Q: An aspartate sits among the hydrophobic helical residues of this site on the IrrE N-terminal-like domain-containing protein from Citricoccus.

The target is: MPERIAAALGIPVLAARLPINLAGVTDGSRIWVDDRLTEVERRCAIAHELVHIDAGHTHHQPPKIETWVRRQAAEWLIPWEALWRHRHVVNLHELADHLEVTHPVLLDRLHHLTDHQKHQLAEGLAP

The starting nanobody is: QVQLQESGGGLVQPGGSLRLSCAASGTSFRRGRMGWYRQAPGKERELVASISFYGKTEYAESVEGRFTISRDNVKNTLYLQMNSLKPEDTAMYYCRDISRDSWGQGTQVTVSS

The predicted pose of the binder on its target:
Amino acid sequence: MPERIAAALGIPVLAARLPINLAGVTDGSRIWVDDRLTEVERRCAIAHELVHIDAGHTHHQPPKIETWVRRQAAEWLIPWEALWRHRHVVNLHELADHLEVTHPVLLDRLHHLTDHQKHQLAEGLAP
Amino acid sequence: QVQLQESGGGLVQPGGSLRLSCAASGTSFRRGRMGWYRQAPGKERELVASISFYGKTEYAESVEGRFTISRDNVKNTLYLQMNSLKPEDTAMYYCRDISRDSWGQGTQVTVSS
Repeated sequence: MPERIAAALGIPVLAARLPINLAGVTDGSRIWVDDRLTEVERRCAIAHELVHIDAGHTHHQPPKIETWVRRQAAEWLIPWEALWRHRHVVNLHELADHLEVTHPVLLDRLHHLTDHQKHQLAEGLAP
Repeated sequence: QVQLQESGGGLVQPGGSLRLSCAASGTSFRRGRMGWYRQAPGKERELVASISFYGKTEYAESVEGRFTISRDNVKNTLYLQMNSLKPEDTAMYYCRDISRDSWGQGTQVTVSS
């Protein structure tokens, strides 16, 4: 989905050997993704960079803004309905596999749940 | 250069509704996040709602459940449906193309008996 959105908007997604620990980068017009990524990692990296472009970012952003970007990408990649559908899956790596996201993206999604959403999930799991 | 023009503001009683529109001219805003901001007298301008080019919305806590942001990328128009208006919603409301950091001139919303 993120790759198709990039294509529809005319945003080139280019493979490159990026520095260690950098999955993707954007200049506001194009996206580069590391050429060593799995398909799931690539999907998550493209979504992350599209959030930057959506917000008008053209260069590195401060940590607070990067946290906001990670939240936006995680919520976009993992709609509430998808999380609710898989609420019974307790192992987080298995859950990330079902949701077709990386483990860090899943952790970002869970970290930014509202108190109401946390309550709903706890009740769904309670004996 | 994108030009943004708000409309739909006015005087309304508490509990009433208004629909703001923001028309973009000069270029399409398809590729960028759009938002509504407001500024009450003596206060800083604050984000009310934003919507991404992929349809994800964000709302200020004070308007959650009462306001709905939407966009029509074909017409290059941004909307804010404001229901259950309260006196504290009184402010100048501004349309912003967040991705281009472009602002409209604003439309006044006054909620008063």

How do they meet?

A: That aspartate, target D54, forms a salt bridge and backbone hydrogen bonds with binder R33 in CDR1, while binder F53 and Y54 in CDR2 cover the hydrophobic surface beside it. Numbering is sequential along each chain. All structures and outcomes here are computed predictions, untested by experiment.

Q: Round one pairs E58D with S99A. Binder E58 salt-bridges target R71 and hydrogen-bonds to Q72, but lies near the like-charged E75. In CDR3, S99 grazes target I53 through G56. What happens?

A: The pair is predicted to be advantageous and becomes the baseline. D58 loses both bonds and stays near E75, while A99 makes only glancing contact. Elsewhere, binder R33, Y54 and K56 gain contacts with target Q72, I5 and W76, respectively. These may outweigh the losses, though neither mutation can be credited alone.

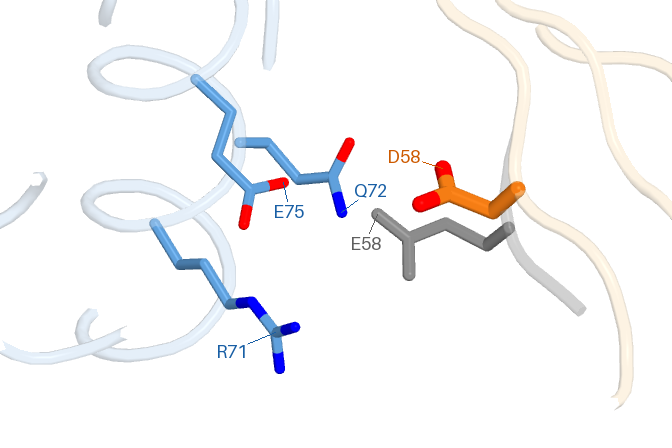
E58D, with the old side chain gray, the new one orange, and target R71, Q72 and E75 blue. Throughout, dashed lines are the polar contacts of just the one model drawn; the text counts only contacts that most of the models share.

Q: Binder F53 rests against target I5, L9, L50, I53 and D54. How does F53Y fare?

A: It is predicted to be harmful, so F53 stays. Tyrosine keeps the backbone hydrogen bond to D54 but packs only against L9, and binder Y54 loses target V51. The added hydroxyl probably suits this nonpolar patch poorly.

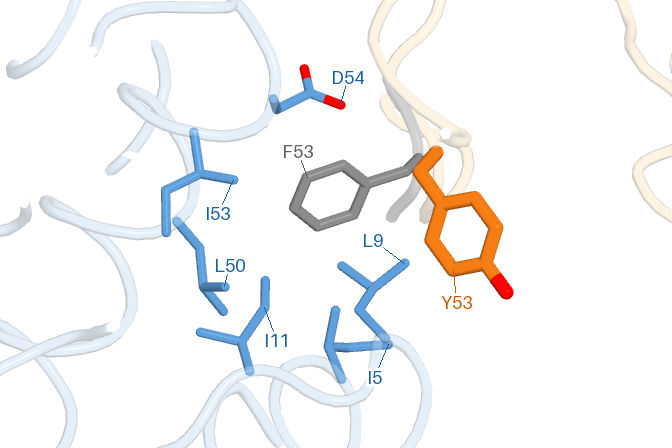
F53Y beside target I5, L9, L50, I53 and D54.

Q: And F53I, on the same patch?

A: This mutation is predicted to be helpful and joins the baseline. Isoleucine touches target L9, I53 and D54 and keeps the backbone hydrogen bond. Its contacts are less extensive, so they don't explain the gain; perhaps a compact aliphatic group fits more easily than a ring.

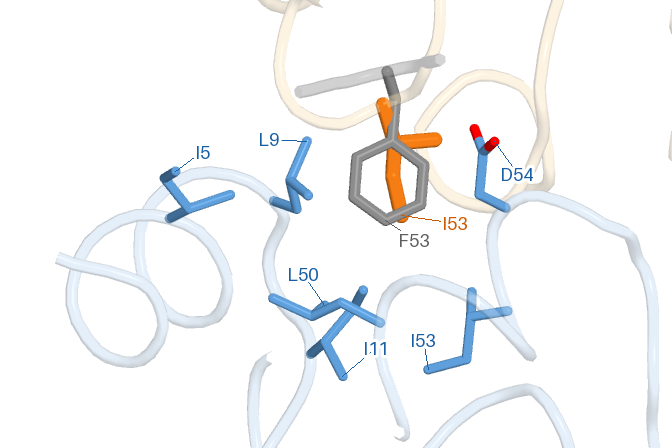
F53I among target I5, L9, L50, I53 and D54.

Q: What about I53V, shortening the binder residue that meets target L9, I53 and D54?

A: Valine is predicted to be damaging and is not kept. It holds L9 and D54 but no longer reaches target I53, suggesting that isoleucine's extra carbon fills useful space.

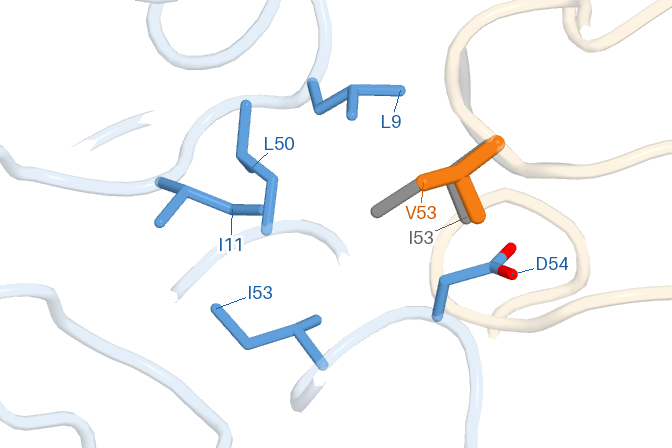
I53V with target L9, I53 and D54.

Q: Binder Y54 lies against target I5, V51, D54 and W76. What does Y54R do?

A: It is predicted to be severely harmful, and Y54 remains. The nanobody can no longer be placed reliably on the target. A flexible, charged chain is probably a poor substitute for an aromatic ring on this largely hydrophobic surface.

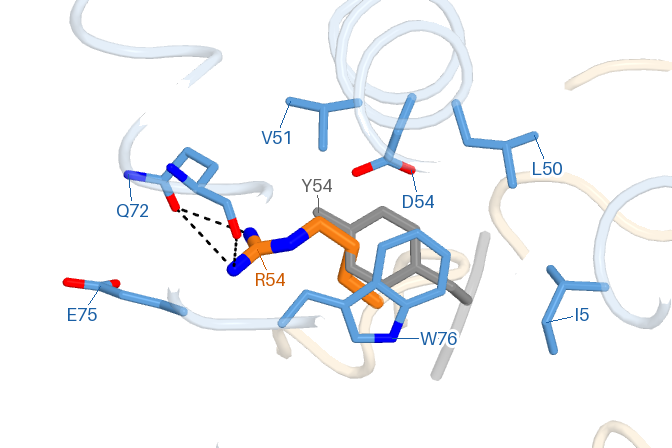
Y54R near target I5, V51, D54 and W76.

Q: Next is A99F, where the alanine brushes target I53 through G56. What follows?

A: The mutation is predicted to be very damaging, so alanine stays. F99 settles against target A55, while binder R30 loses target L9. The bulky ring may nudge the nanobody out of position.

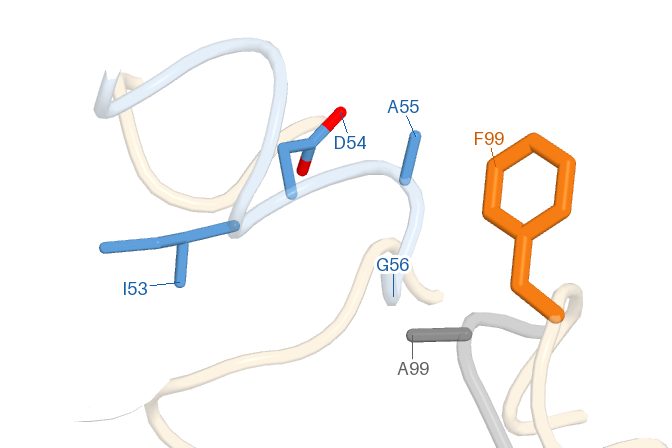
A99F alongside target I53, D54, A55 and G56.

Q: Round seven combines I53V, D58E and D101N. Binder I53 meets target L9, I53 and D54, while D58 and D101 currently have no stable partner there. The result?

A: Together they are predicted to be harmful, and the baseline stands. Valine again loses target I53, and neither E58 nor N101 engages the target. The shorter side chain at binder position 53 could account for this.

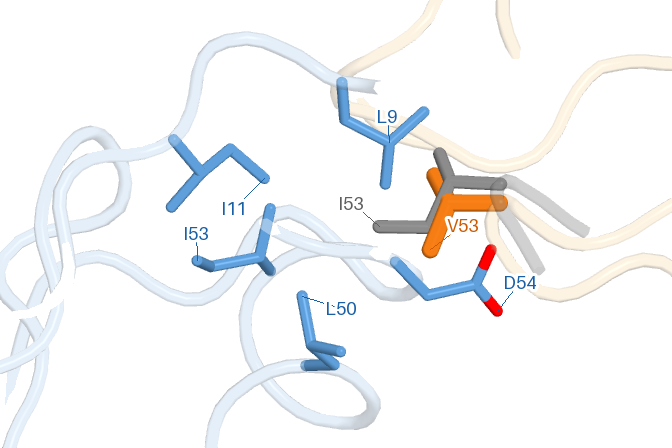
I53V facing target L9, I53 and D54.

Q: Binder S52 only skims target D54. How does S52L turn out?

A: Leucine is predicted to be highly damaging and is dropped. No dependable binding arrangement emerges. There may be too little room for a larger, nonpolar group beside the aspartate.

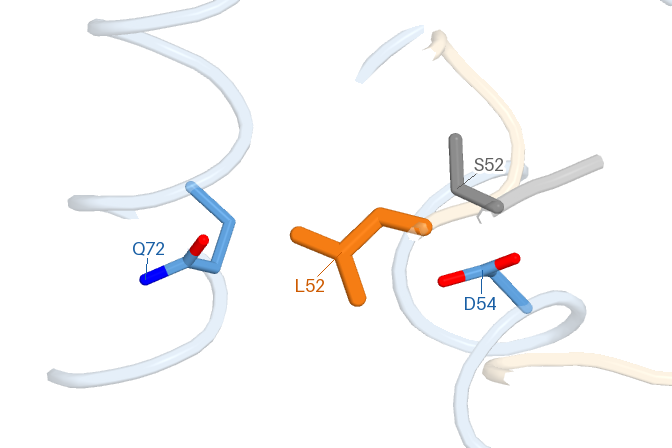
S52L next to target D54 and Q72.

Q: What of R33L, S52Y and Y54F? Binder R33 salt-bridges target D54, S52 grazes it, and Y54 also covers target I5, V51 and W76.

A: The trio is predicted to be very harmful and is discarded. Its placement is uncertain. Losing the salt bridge or crowding position 52 could be responsible, so this says little about Y54F alone.

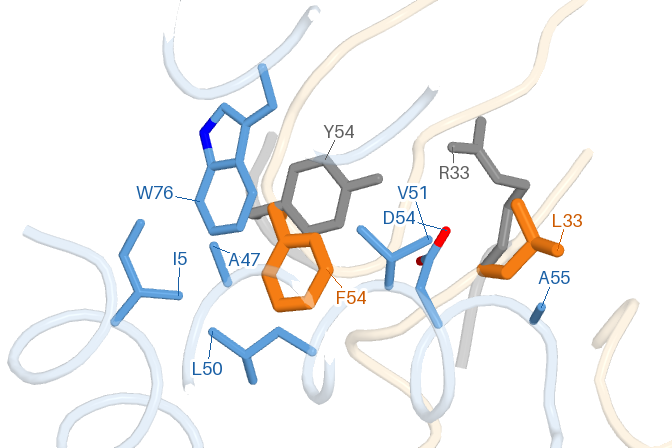
Y54F and R33L, laid onto the earlier design's pose, with target I5, V51, D54 and W76.

Q: R33S and S52N put neutral polar groups at two binder positions facing target D54. What is the prediction?

A: This pair is predicted to be strongly damaging, leaving the baseline unchanged. The modelled complex is too uncertain to show new contacts. Serine has neither arginine's reach nor its charge, a plausible cause, though asparagine may also crowd the site.

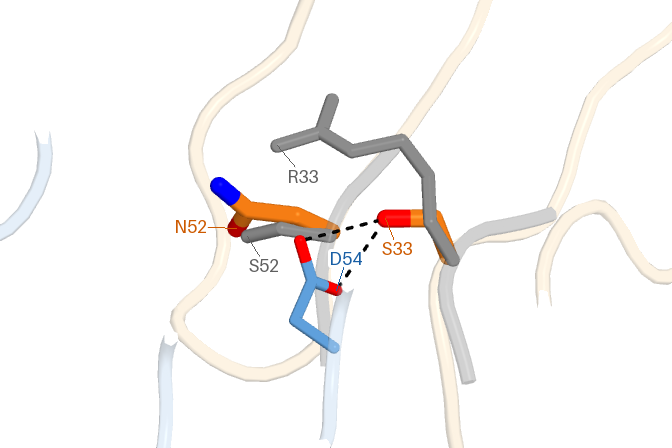
R33S and S52N around target D54.

Q: Binder R30 leans on target L9, and Y54 on the patch around V51 and W76. How about R30W with Y54V?

A: Predicted to be severely harmful, the combination is set aside. It finds no convincing position. Valine is hydrophobic but probably too small to replace the ring, and tryptophan's effect cannot be separated out.

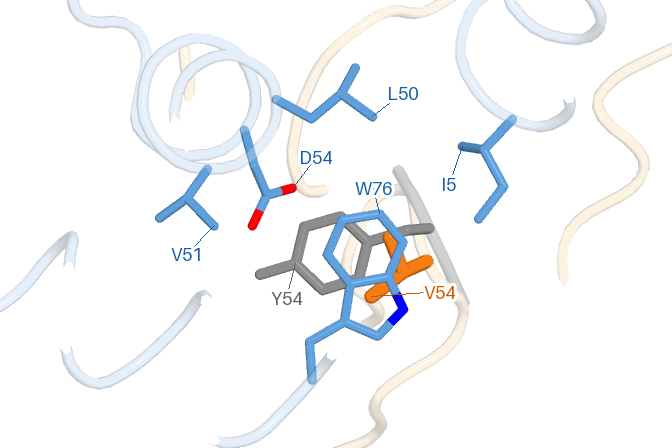
Y54V with target I5, V51, D54 and W76.

Q: Round twelve brings G32R, R33K and Y54L. Binder G32 brushes target I53 and D54, R33 pairs with D54, and Y54 covers its hydrophobic patch. What comes of it?

A: The set is predicted to be highly damaging, and none of it carries forward. The binding geometry is unresolved. Keeping charge at 33 and hydrophobicity at 54 may not suffice, or arginine may not fit where glycine sits.

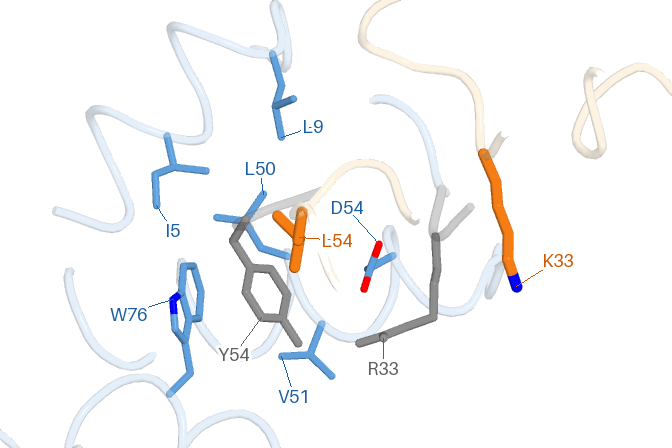
Y54L and R33K near target I5, V51, D54 and W76.

Q: And G32I, R33G and I53T? All three original residues adjoin target D54, and binder I53 also meets target L9 and I53.

A: These are predicted to be very harmful, so the baseline holds. With no trustworthy complex, the reasons are conjecture: glycine cannot form the salt bridge, threonine brings a hydroxyl to a nonpolar patch, and isoleucine adds bulk to CDR1.

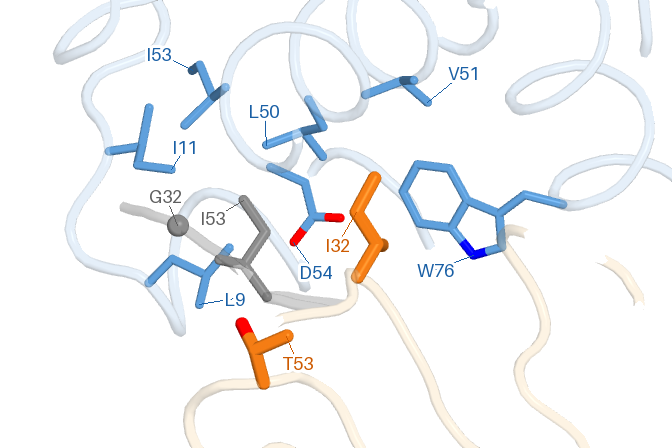
I53T and G32I beside target L9, L50, I53 and D54.

Q: What if S28A and T57I accompany I53V? Binder S28 and T57 lack lasting target contacts, whereas I53 touches target L9, I53 and D54.

A: That variant is predicted to be damaging and is not adopted. A28 and I57 gain no steady contact, and target I53 is lost once more, again pointing to valine's shorter reach.

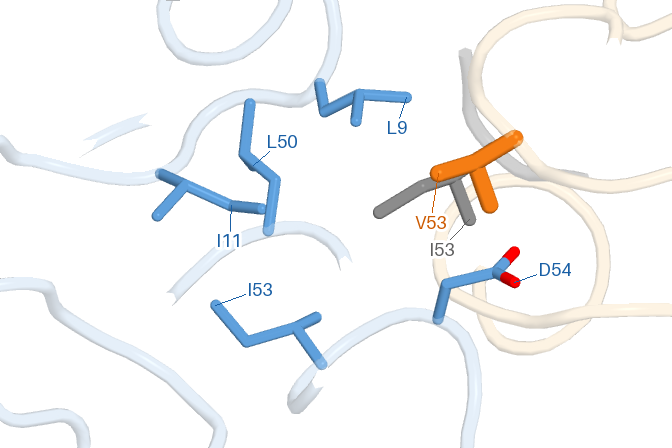
I53V amid target L9, I11, L50, I53 and D54.

Q: Then come R31K, I53F and Y54N. Binder R31 lightly brushes target G10, I11, G28, S29 and I53, while binder I53 and Y54 cover the helical surface. How do they do?

A: The three are predicted to be severely damaging and are left behind. No clear docking arrangement remains. Restoring phenylalanine reverses an earlier gain, and the small, polar asparagine probably leaves tyrosine's patch uncovered.

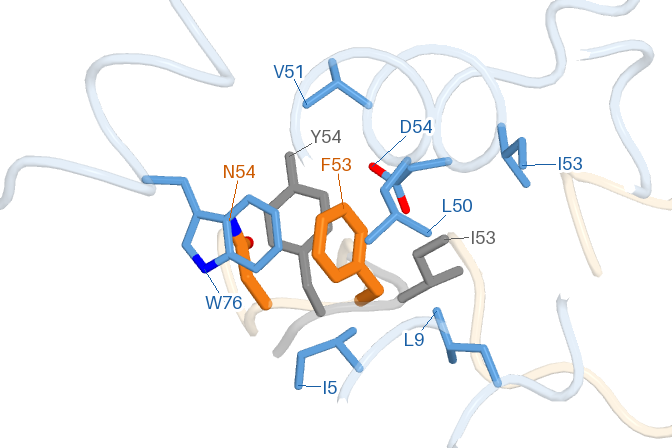
I53F and Y54N with target I5, L9, V51, D54 and W76.

Q: What about R31H, R33I and Y54E, changing the binder residues by target I11, D54 and W76, respectively?

A: This round is predicted to be strongly harmful, and the baseline persists. The nanobody's position is unreliable. Removing a positive charge and adding a negative one near target D54 could turn attraction into repulsion.

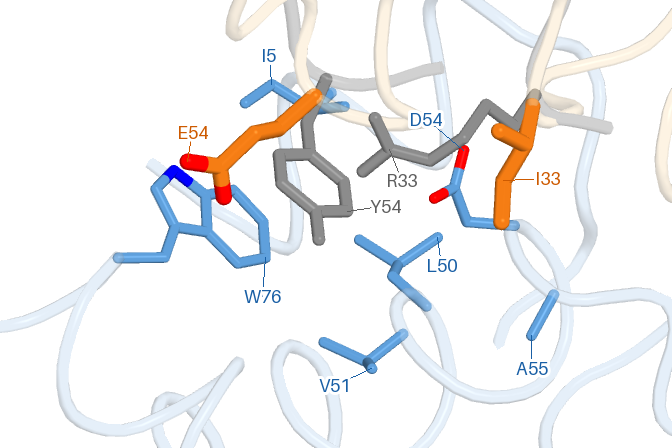
Y54E and R33I, laid onto the earlier design's pose, near target V51, D54 and W76.

Q: Round seventeen has F29S, R31P and M34K. Binder F29 and M34 have no consistent target contact, and R31 skims the area around target I11. What happens?

A: The combination is predicted to be advantageous and becomes the baseline. P31 nestles against target I11, binder S29 and K34 form no stable contacts, and R30 loses target L9. Proline may offer a snug nonpolar contact and stiffen CDR1, but its contribution is not isolated.

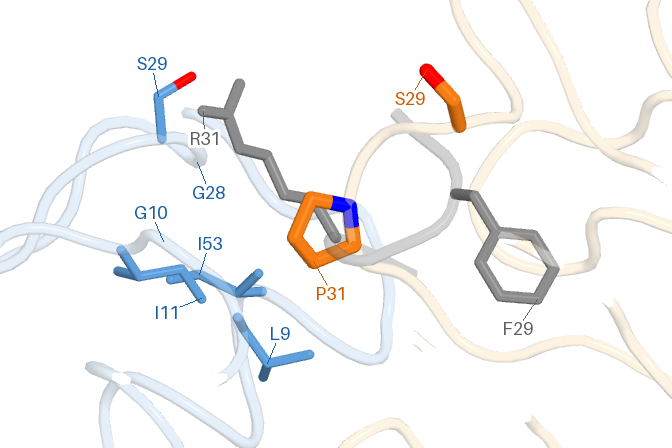
R31P and F29S by target L9, G10, I11 and I53.

Q: Which design is best overall?

A: The one carrying F29S, R31P, M34K, F53I, E58D and S99A, which is predicted to be far better than the start, with a confidently modelled interface.

Its sequence is: QVQLQESGGGLVQPGGSLRLSCAASGTSSRPGRKGWYRQAPGKERELVASISIYGKTDYAESVEGRFTISRDNVKNTLYLQMNSLKPEDTAMYYCRDIARDSWGQGTQVTVSS

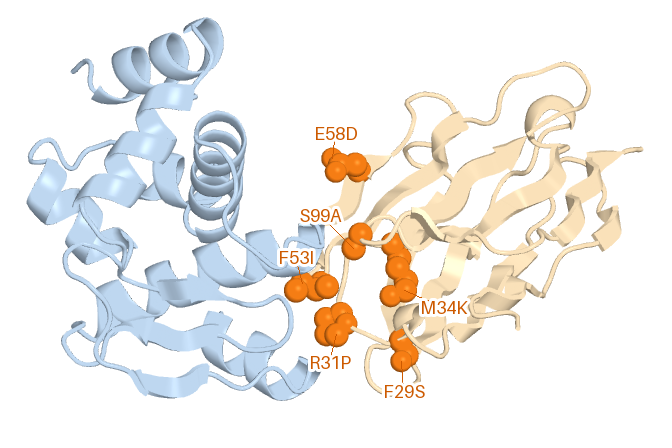
The final complex, with the target pale blue, the binder pale orange, and side chains that differ from the start as orange spheres.

Q: What does this target want from a binder?

A: The predictions favor polar bonds to target D54, flanked by hydrophobic packing. Binder R33 supplies the salt bridge and backbone hydrogen bonds; every variant replacing it fares much worse, though always with other mutations present. At binder position 53, isoleucine is preferred to valine, phenylalanine or tyrosine, and in the final model it meets target L9, L50, I53 and D54. Position 54 favors its aromatic tyrosine over arginine against target I5, V51 and W76, and no combination replacing it helps. At the edge, binder P31 touches target I11 and framework N73 touches target L9.

The predictions also favor small residues at binder positions 52 and 99, where light contact does not seem to mean spare room. They argue against bulk there, polar side chains at 53, and giving up R33 or the ring at 54.